Biochemist: The target is a FLYWCH-type domain-containing protein from Flavobacteriaceae, possibly just one domain of it: MVIEIRVLYNERIYIYLLTIIISLFSFQIKTTQKVFICKSTSSKRYHYKKTCRGLNRCKAEIKETTLKKAEKFGRTLCKLENK

The starting binder is an antibody Fv: VH: QVQLQQSGPGLVKPSGTLSLTCAVSGASSSDNYYQSWVRQSPGRGLEWIGGILSSGSIDYSPSLKSRVTMSVDQPKNQFSLHLTSVTAADTAVYYCARTARLKQYWGQGTLVTVSS VL: DIQLTQSPSSLSVSVGDRVTITCRASQAIDDDLAWYQQKPGKAPKLLLYAADNLESGVPSRFSGSGSGTDFTLTISSLQPEDFATYYCQHYDDPIFFGGGTKVEIK

In silico complex, binder last:
């Protein structure tokens, strides 16, 4: 009984650990998502594509950053990216 | 105008829990934001403790991660810091901060002393 | 972990002087560096982010430069309200501050 319980328990724990690892990997990919910003105090958006039309009026440097860093400054997704 | 008002006890016994609350007023409920806690001591300078994104994502300082919890009370527009098992090394001025729309706002600071 | 070393630790200067403060990272970082000003009894105030991007409402006499490991904050002509302590900060994960540079009247 103890040996049988330990075998079943180990397989269930292995499955739980795999699901946790997959979930952590998916979370990590999202937090490293690359985005583009206009380095200007008047430009409060972020963009998934460097070619987004919302960047056409950027007079400052267009910088690549991460989604997490853009959100830490309170930036929001450009409305043209939602379409 | 956005304002951050801190509250919480300024004296905590060793091995106890440090608890602080930051009340946010004048801010739009629809803003993306980052809200954080920072502390400052004469021997350690400025130290980031942790932060919460408006999405609900939370990060903690690696050195404090085992002892720190942050939480949000959305109806009251407040966020809180809890630091457990405090020692004299946790004596510092604690600040809350908010960044939204590329602007950063700070609370007034709270001196917390860990002493018997 | 990334360590930030500021130099000098203090400066004695006069109104009108050009002030340069350096921040060195222990390993190369992008431009994820901010500069803060702090006066006694007050919270820090963000001056610059992304190494050289001036925060809204900060006077143009403040400027920043650098990439990789070596970063500078420059005050082109020091004003009486600029006597303060200045901190650099790396704000990528994890967040660290430099040790500070005190700018005081000569």
């Amino acid at each position: 009984m103890v040996i049988e319980i330990r075998v079943l328990y180990n397989e269930r724990i292995y499955i739980y650990l795999l699901t946790i690892i997959i979930s952590l990997f998916s979370f990590q990919i999202k937090t490293t998502q690359k985005v583009f910003i206009c380095k200007s105090t008047s430009s409060k958006r972020y963009h998934y594509k460097k070619t987004c039309r919302g960047l056409n009026r950027c007079k400052a440097e267009i910088k690549e950053t991460t989604l997490k860093k853009a959100e830490k400054f309170g930036r929001t997704l450009c409305k043209l990216e939602n379409k | 105008q956005v304002q951050l008002q801190q509250s919480g006890p300024g004296l905590v016994k060793p091995s106890g829990t440090l608890s602080l609350t930051c009340a946010v007023s004048g801010a739009s409920s629809s803003d993306n934001y980052y809200q954080s806690w920072v502390r400052q001591s004469p021997g350690r300078g400025l130290e980031w403790i942790g932060g919460i994104l408006s999405s609900g994502s939370i990060d903690y300082s690696p050195s404090l991660k085992s002892r720190v919890t942050m939480s949000v009370d959305q109806p009251k527009n407040q966020f809180s810091l809890h630091l457990t098992s405090v020692t004299a090394a946790d004596t510092a001025v604690y600040y809350c901060a908010r960044t939204a729309r590329l602007k950063q706002y700070w609370g007034q600071g709270t001196l917390v002393t860990v002493s018997s | 972990d990334i360590q930030l070393t500021q130099s000098p630790s203090s400066l004695s200067v006069s109104v009108g002087d050009r002030v340069t403060i350096t921040c060195r990272a222990s390993q190369a970082i992008d431009d994820d560096l901010a500069w803060y000003q702090q006066k006694p009894g007050k919270a820090p105030k963000l001056l610059l982010y992304a190494a050289d991007n001036l925060e809204s409402g900060v006077p143009s006499r403040f400027s920043g430069s650098g990439s990789g490991t070596d970063f500078t904050l420059t005050i082109s002509s020091l004003q009486p309200e600029d006597f303060a302590t200045y901190y650099c900060q790396h704000y990528d994960d994890p967040i660290f501050f430099g040790g500070g540079t005190k700018v005081e009247i000569k």

Where do they meet?

Structural biologist: At a lysine-rich site: a helix carrying Lys68, Lys69, Glu71, Lys72 and Phe73, the following loop through Thr76, Lys63 on a strand, and a loop spanning Lys39 to Lys44. All structures and outcomes here are computed, with nothing measured. Binder residues are marked HC (heavy chain) or LC (light chain), numbered sequentially along each; unmarked residues are the target's.

Biochemist: HC Asn32, in CDR-H1, touches Gly74 and Thr76 and hydrogen-bonds to the Arg75 backbone. What happens to binding in the HC Asn32 to Asp variant?

Structural biologist: It likely goes down. Only the Thr76 contact remains. A negative charge may sit poorly against this stretch of backbone, however basic the wider site.

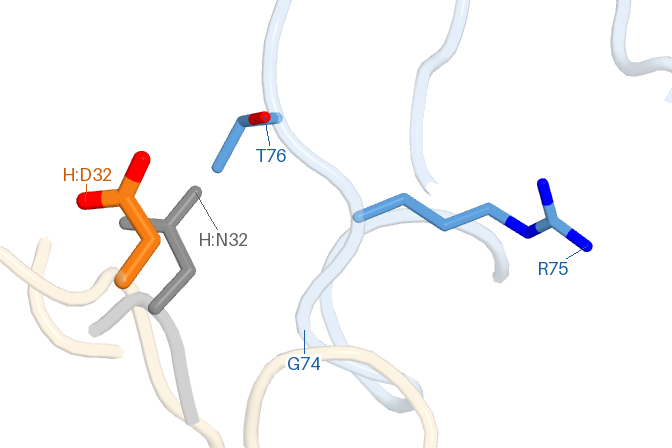
HC Asn32 to Asp beside Gly74, Arg75 and Thr76, with the old side chain gray, the new one orange and target residues blue. Dashes in these pictures mark polar contacts in a single prediction; a bond that most other predictions lack is treated as absent in the text.

Biochemist: How would HC Asn32 to Ser change engagement with that same loop?

Structural biologist: Predicted engagement is about unchanged, so the starting design remains the incumbent. Serine only grazes the loop, suggesting that the hydrogen bond is dispensable if the replacement is small and neutral.

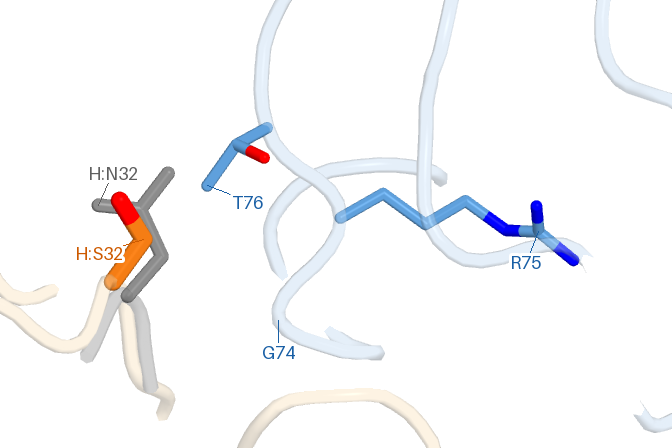
HC Asn32 to Ser beside Gly74, Arg75 and Thr76.

Biochemist: Framework residue LC Tyr49 rests on Phe73, LC Ser56 has no stable contact, and LC Asp92 salt-bridges Lys69. What's the likely effect of LC Tyr49 to Asn, LC Ser56 to His and LC Asp92 to Leu?

Structural biologist: Likely a loss in binding. The binder cannot be placed reliably. Giving up an aromatic contact or a charge pair could each be responsible.

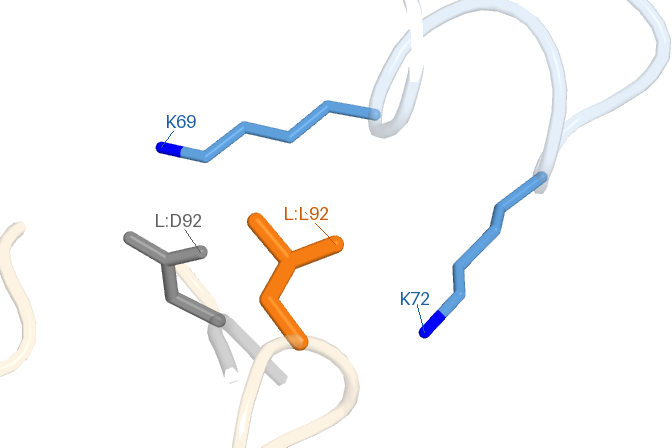
LC Asp92 to Leu with Lys69 and Lys72.

Biochemist: LC Glu55 and LC Pro94 make no lasting contact, and LC Ile95 brushes Lys72. Does a variant with LC Glu55 to Ala, LC Pro94 to Tyr and LC Ile95 to Tyr outperform the incumbent?

Structural biologist: Yes, by a large predicted margin, and it becomes the incumbent. LC Tyr95 lies against Lys72, LC Ala55 grazes Thr41, and LC Tyr94 has no consistent partner. Lys72 also gains a salt bridge from HC Asp59 and a hydrogen bond from the LC Asp92 backbone, while the LC Leu54 backbone bonds to Thr41. Enclosing Lys72 may help, but no single change can take the credit.

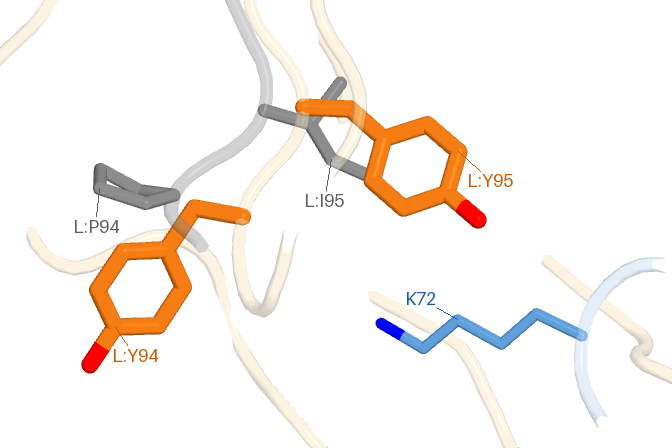
LC Ile95 to Tyr and LC Pro94 to Tyr with Lys72.

Biochemist: In CDR-H3, HC Thr99 contacts Phe73, and HC Leu102 nestles among Thr41, Lys44, Phe73 and Arg75. LC Asp93 pairs with Lys68. What happens with HC Thr99 to Ser, HC Leu102 to Ile and LC Asp93 to Pro?

Structural biologist: Binding likely drops sharply. HC Ser99 loses Phe73, HC Ile102 loses Thr41, and LC Pro93 cannot form the salt bridge. The backbone bonds from LC Leu54 and LC Asp92 also go, so the damage may be spread out.

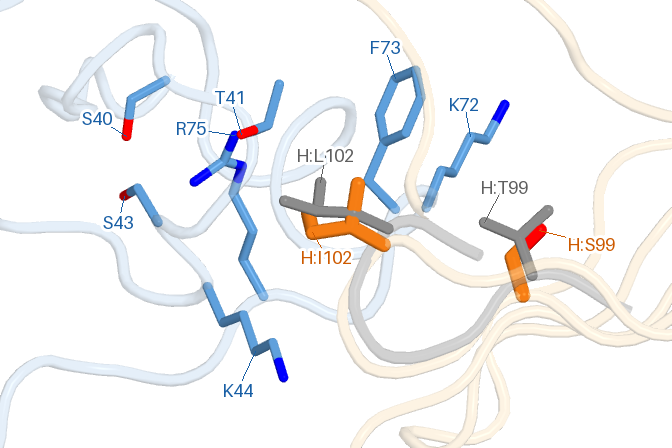
HC Leu102 to Ile and HC Thr99 to Ser with Thr41, Lys44, Lys72, Phe73 and Arg75.

Biochemist: HC Asp59 bridges Lys68 and Lys72, while HC Lys103 has no regular partner. How would HC Asp59 to Thr, HC Leu102 to Gly and HC Lys103 to Tyr change engagement?

Structural biologist: They weaken predicted engagement greatly, leaving no dependable pose. Removing the charge and the leucine's packing are both plausible causes.

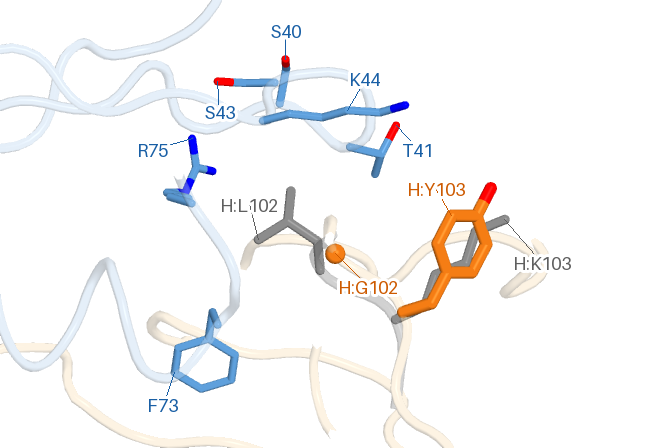
HC Leu102 to Gly and HC Lys103 to Tyr with Thr41, Lys44, Phe73 and Arg75.

Biochemist: HC Tyr34 leans on Lys72. What's the likely effect of HC Tyr34 to Ser?

Structural biologist: Likely a loss, although serine still touches Lys72 and adds a hydrogen bond to its backbone. A broad ring probably covers the lysine's hydrocarbon stem better.

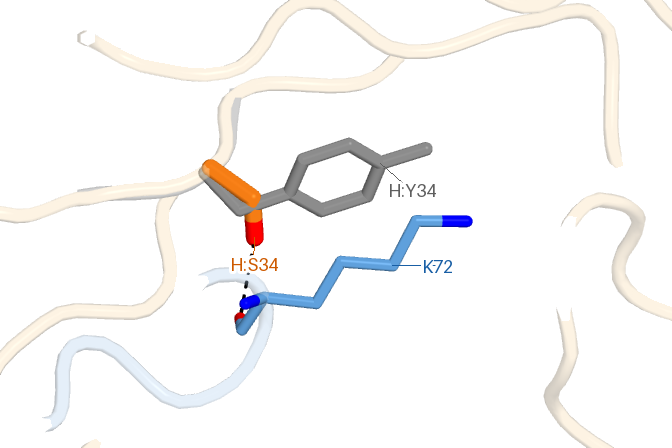
HC Tyr34 to Ser with Lys72.

Biochemist: LC Ser56 now skims Thr41. Does LC Ser56 to Arg, with HC Asp59 to Ser and HC Leu102 to Ser, outperform the incumbent?

Structural biologist: No, it is predicted to underperform badly, with no trustworthy placement. Again the lysine-pairing aspartate and the leucine go together, and extra positive charge may suit this basic surface poorly.

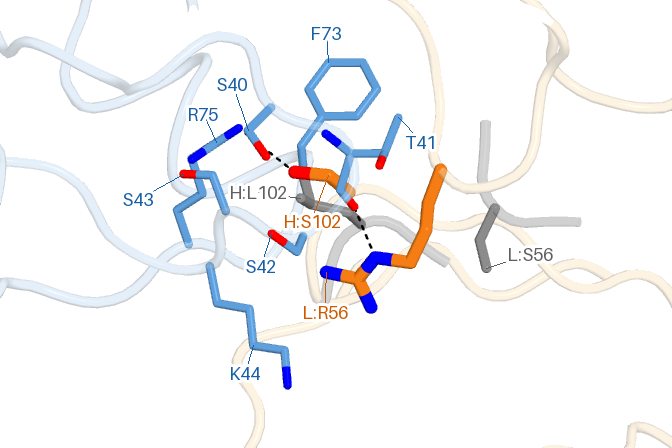
HC Leu102 to Ser and LC Ser56 to Arg with Thr41, Lys44, Phe73 and Arg75.

Biochemist: What happens to binding with HC Leu102 to Tyr alone, in that niche beside Phe73?

Structural biologist: It likely falls steeply. Tyrosine keeps the backbone bond to Phe73 and hydrogen-bonds to Arg75, but loses Thr41 and Lys44. HC Arg101 also leaves Lys44, and LC Leu54 loses its Thr41 bond. The niche seems to favor leucine's particular shape.

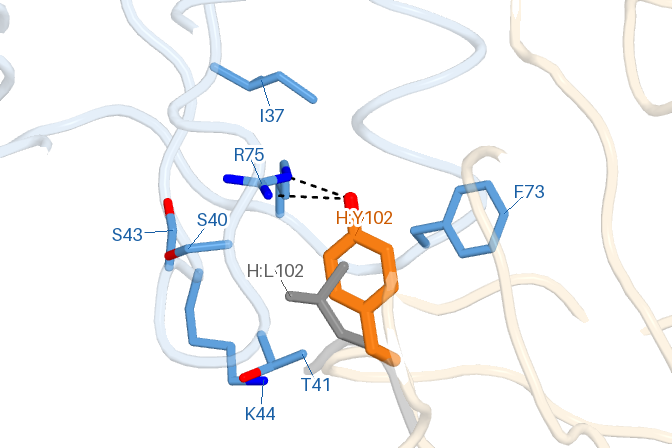
HC Leu102 to Tyr with Thr41, Lys44, Phe73 and Arg75.

Biochemist: HC Leu53 contacts Glu71 and Lys72, LC Asp32 pairs with Lys63 and Lys69, and LC Tyr95 flanks Lys72. How would HC Leu53 to Gly, LC Asp32 to His and LC Tyr95 to Phe change engagement?

Structural biologist: Modelled engagement is far weaker, and the pose becomes uncertain. Lost packing on the helix and lost charge pairing could both contribute.

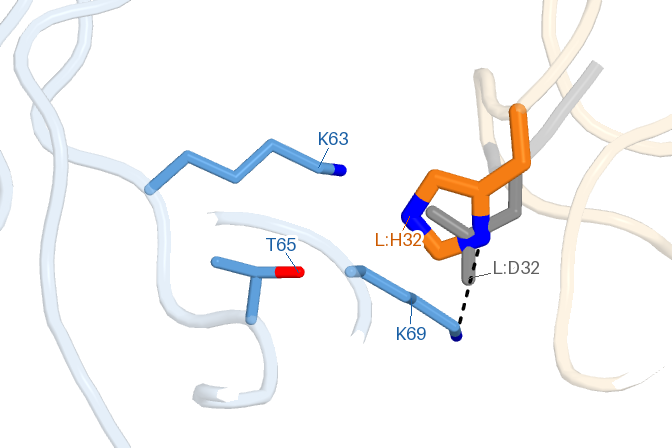
LC Asp32 to His with Lys63, Thr65 and Lys69.

Biochemist: LC Asn53, in CDR-L2, touches Lys39 and hydrogen-bonds to its backbone. What's the likely effect of LC Asn53 to Val?

Structural biologist: Likely a gain, and this variant takes over as incumbent. Valine gives up that bond but contacts both Lys39 and Ser40, and LC Tyr49 gains a bond to the Thr41 backbone. A compact nonpolar group may seat this loop better, even though LC Asp31 now lies near the like-charged Glu61.

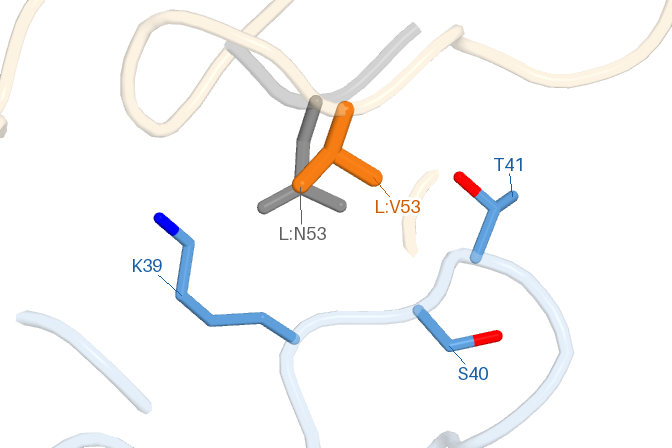
LC Asn53 to Val with Lys39, Ser40 and Thr41.

Biochemist: HC Asn32 still meets the Arg75 loop, LC Tyr91 touches Phe73, and LC Asp93 pairs with Lys68. Does HC Asn32 to Arg, with LC Tyr91 to Leu and LC Asp93 to Met, beat the incumbent?

Structural biologist: No, it is expected to underperform. LC Leu91 keeps Phe73, but HC Arg32 reaches only Thr76, LC Met93 loses the Lys68 pairing, and LC Asp32 parts from Lys63. Poorer charge matching is one possible explanation.

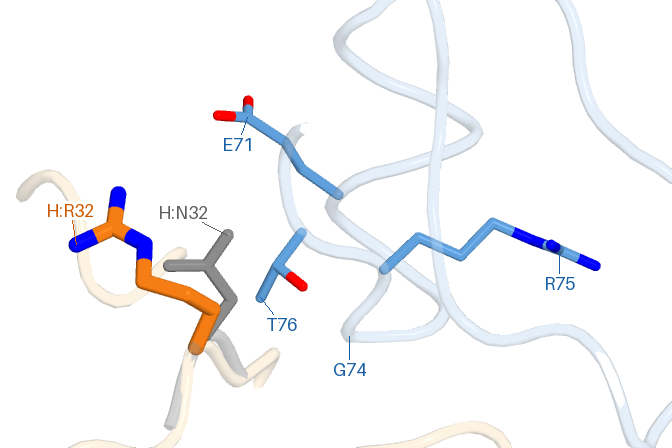
HC Asn32 to Arg with Gly74, Arg75 and Thr76.

Biochemist: HC Arg101 lies against Lys44, LC Val53 against Lys39 and Ser40, and LC Asp92 pairs with Lys69. What happens with HC Arg101 to Ser, LC Val53 to Gly and LC Asp92 to Phe?

Structural biologist: Binding likely goes down a long way. HC Ser101 trades Lys44 for a backbone bond to Gly74, LC Gly53 loses contact, and LC Phe92 touches Lys69 without a salt bridge. The Thr41 hydrogen bonds vanish too, suggesting a looser hold on that loop.

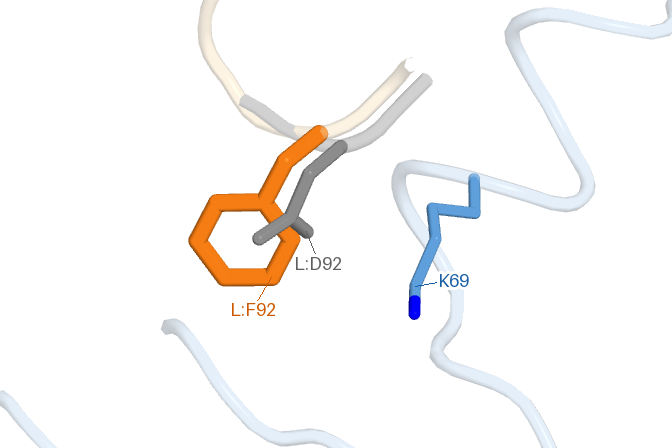
LC Asp92 to Phe with Lys69.

Biochemist: How would HC Thr99 to Tyr, at its contact with Phe73, change engagement?

Structural biologist: It weakens predicted engagement. Tyrosine loses Phe73 and merely brushes Lys72 and Gly74, much as serine did. Threonine's compact, branched shape probably fits here better than either.

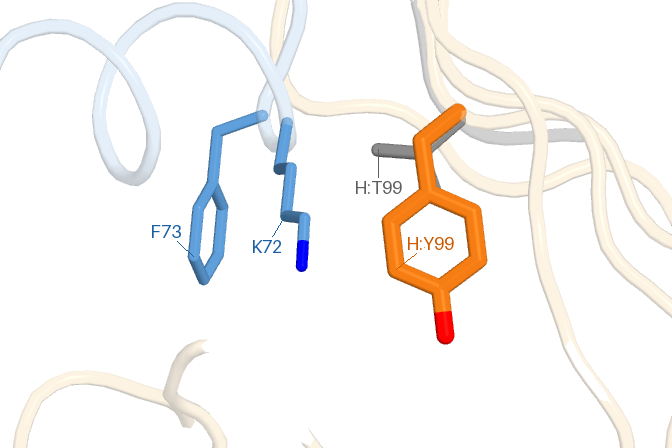
HC Thr99 to Tyr with Lys72 and Phe73.

Biochemist: Back beside Lys72, what's the likely effect of HC Tyr34 to Trp?

Structural biologist: Likely no real change, so the incumbent keeps its tyrosine. Tryptophan also rests on Lys72, consistent with either large ring covering it adequately.

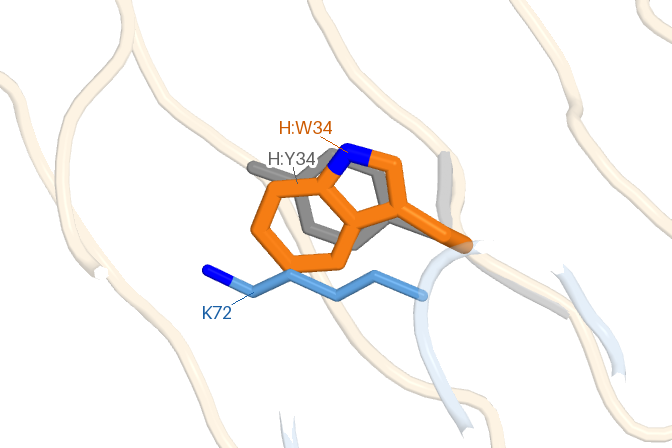
HC Tyr34 to Trp with Lys72.

Biochemist: HC Leu53 now spans Lys68, Glu71 and Lys72, LC Asp31 pairs with Lys39 and Lys63, and LC Tyr95 adjoins Lys72. Does HC Leu53 to Thr, with LC Asp31 to Ser and LC Tyr95 to Phe, outperform the incumbent?

Structural biologist: No, predicted binding is weaker. LC Phe95 keeps Lys72, but HC Thr53 scarcely reaches the helix, and LC Ser31 swaps its salt bridges for a hydrogen bond to Lys63. Those losses may outweigh relief from Glu61 repulsion and new bonds to Glu71 and Gly74.

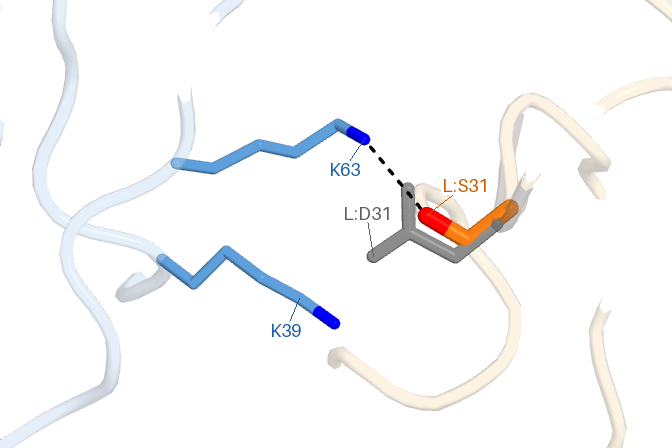
LC Asp31 to Ser with Lys39 and Lys63.

Biochemist: HC Ser57, in CDR-H2, just grazes Lys68. What happens to binding with HC Ser57 to Trp?

Structural biologist: It likely stays put, and the change is not kept. Tryptophan contacts Phe27, Thr31 and Lys68, but the contacts don't explain why that brings no benefit.

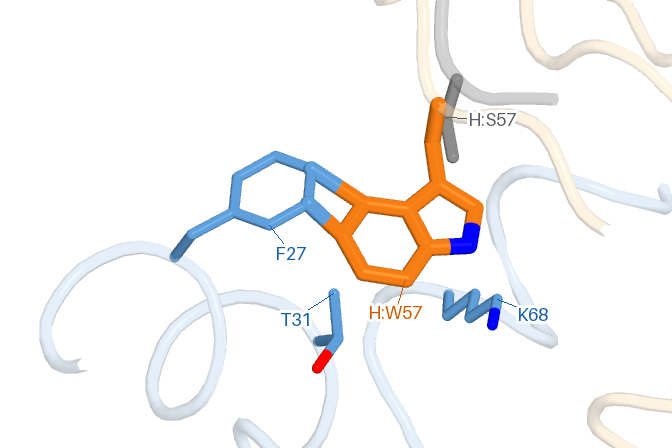
HC Ser57 to Trp with Phe27, Thr31 and Lys68.

Biochemist: How would LC Val53 to Gln change engagement at Lys39 and Ser40?

Structural biologist: It is expected to weaken it. Glutamine keeps Lys39 but loses Ser40, and LC Tyr49 loses its bond to the Thr41 backbone. As with asparagine, a polar amide seems to fit less well than valine.

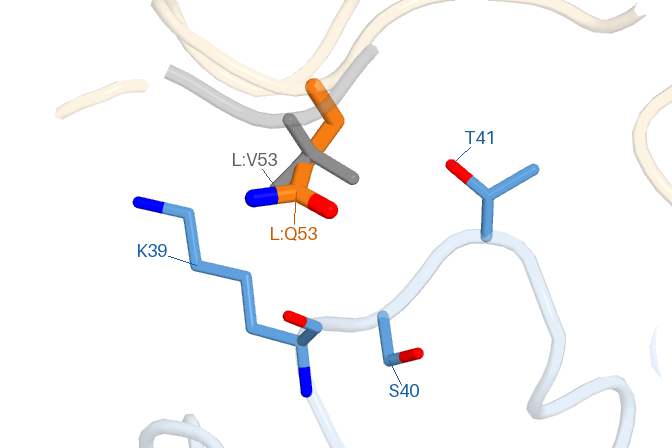
LC Val53 to Gln with Lys39, Ser40 and Thr41.

Biochemist: Which design comes out best overall?

Structural biologist: The one carrying LC Asn53 to Val, LC Glu55 to Ala, LC Pro94 to Tyr and LC Ile95 to Tyr. Its interface is confidently modelled, and its predicted binding is far better than the start's.

Its sequence is: VH: QVQLQQSGPGLVKPSGTLSLTCAVSGASSSDNYYQSWVRQSPGRGLEWIGGILSSGSIDYSPSLKSRVTMSVDQPKNQFSLHLTSVTAADTAVYYCARTARLKQYWGQGTLVTVSS VL: DIQLTQSPSSLSVSVGDRVTITCRASQAIDDDLAWYQQKPGKAPKLLLYAADVLASGVPSRFSGSGSGTDFTLTISSLQPEDFATYYCQHYDDYYFFGGGTKVEIK

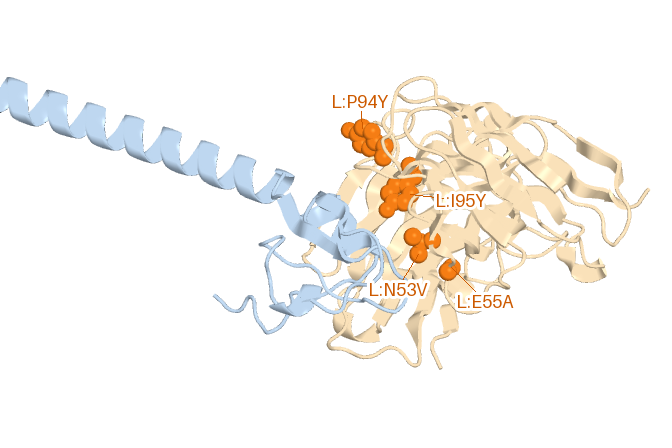
The whole final complex, with the target pale blue, the binder pale orange and side chains that differ from the start as orange spheres.

Biochemist: What does this target want from a binder?

Structural biologist: The predictions favor close packing around Lys72 and Phe73, bordered by acidic partners for the lysines. Around Phe73, that means HC Leu102 and the compact HC Thr99, alongside LC Tyr49 and LC Tyr91. Lys72 suits a large aromatic at HC 34, with HC Leu53 and LC Tyr95 also against it. The Lys39 loop prefers the small, nonpolar LC Val53, and HC 32 accepts neutral asparagine or serine.

The charge pairs come from HC Asp59 and from LC Asp30, Asp31, Asp32, Asp52, Asp92 and Asp93. Every variant removing one of these fares worse in the predictions, though always alongside other changes. The predictions also argue against tyrosine at HC 99 or HC 102, serine at HC 34, an amide at LC 53 and aspartate at HC 32: even on this basic target, an acid seems to need a positive partner within reach.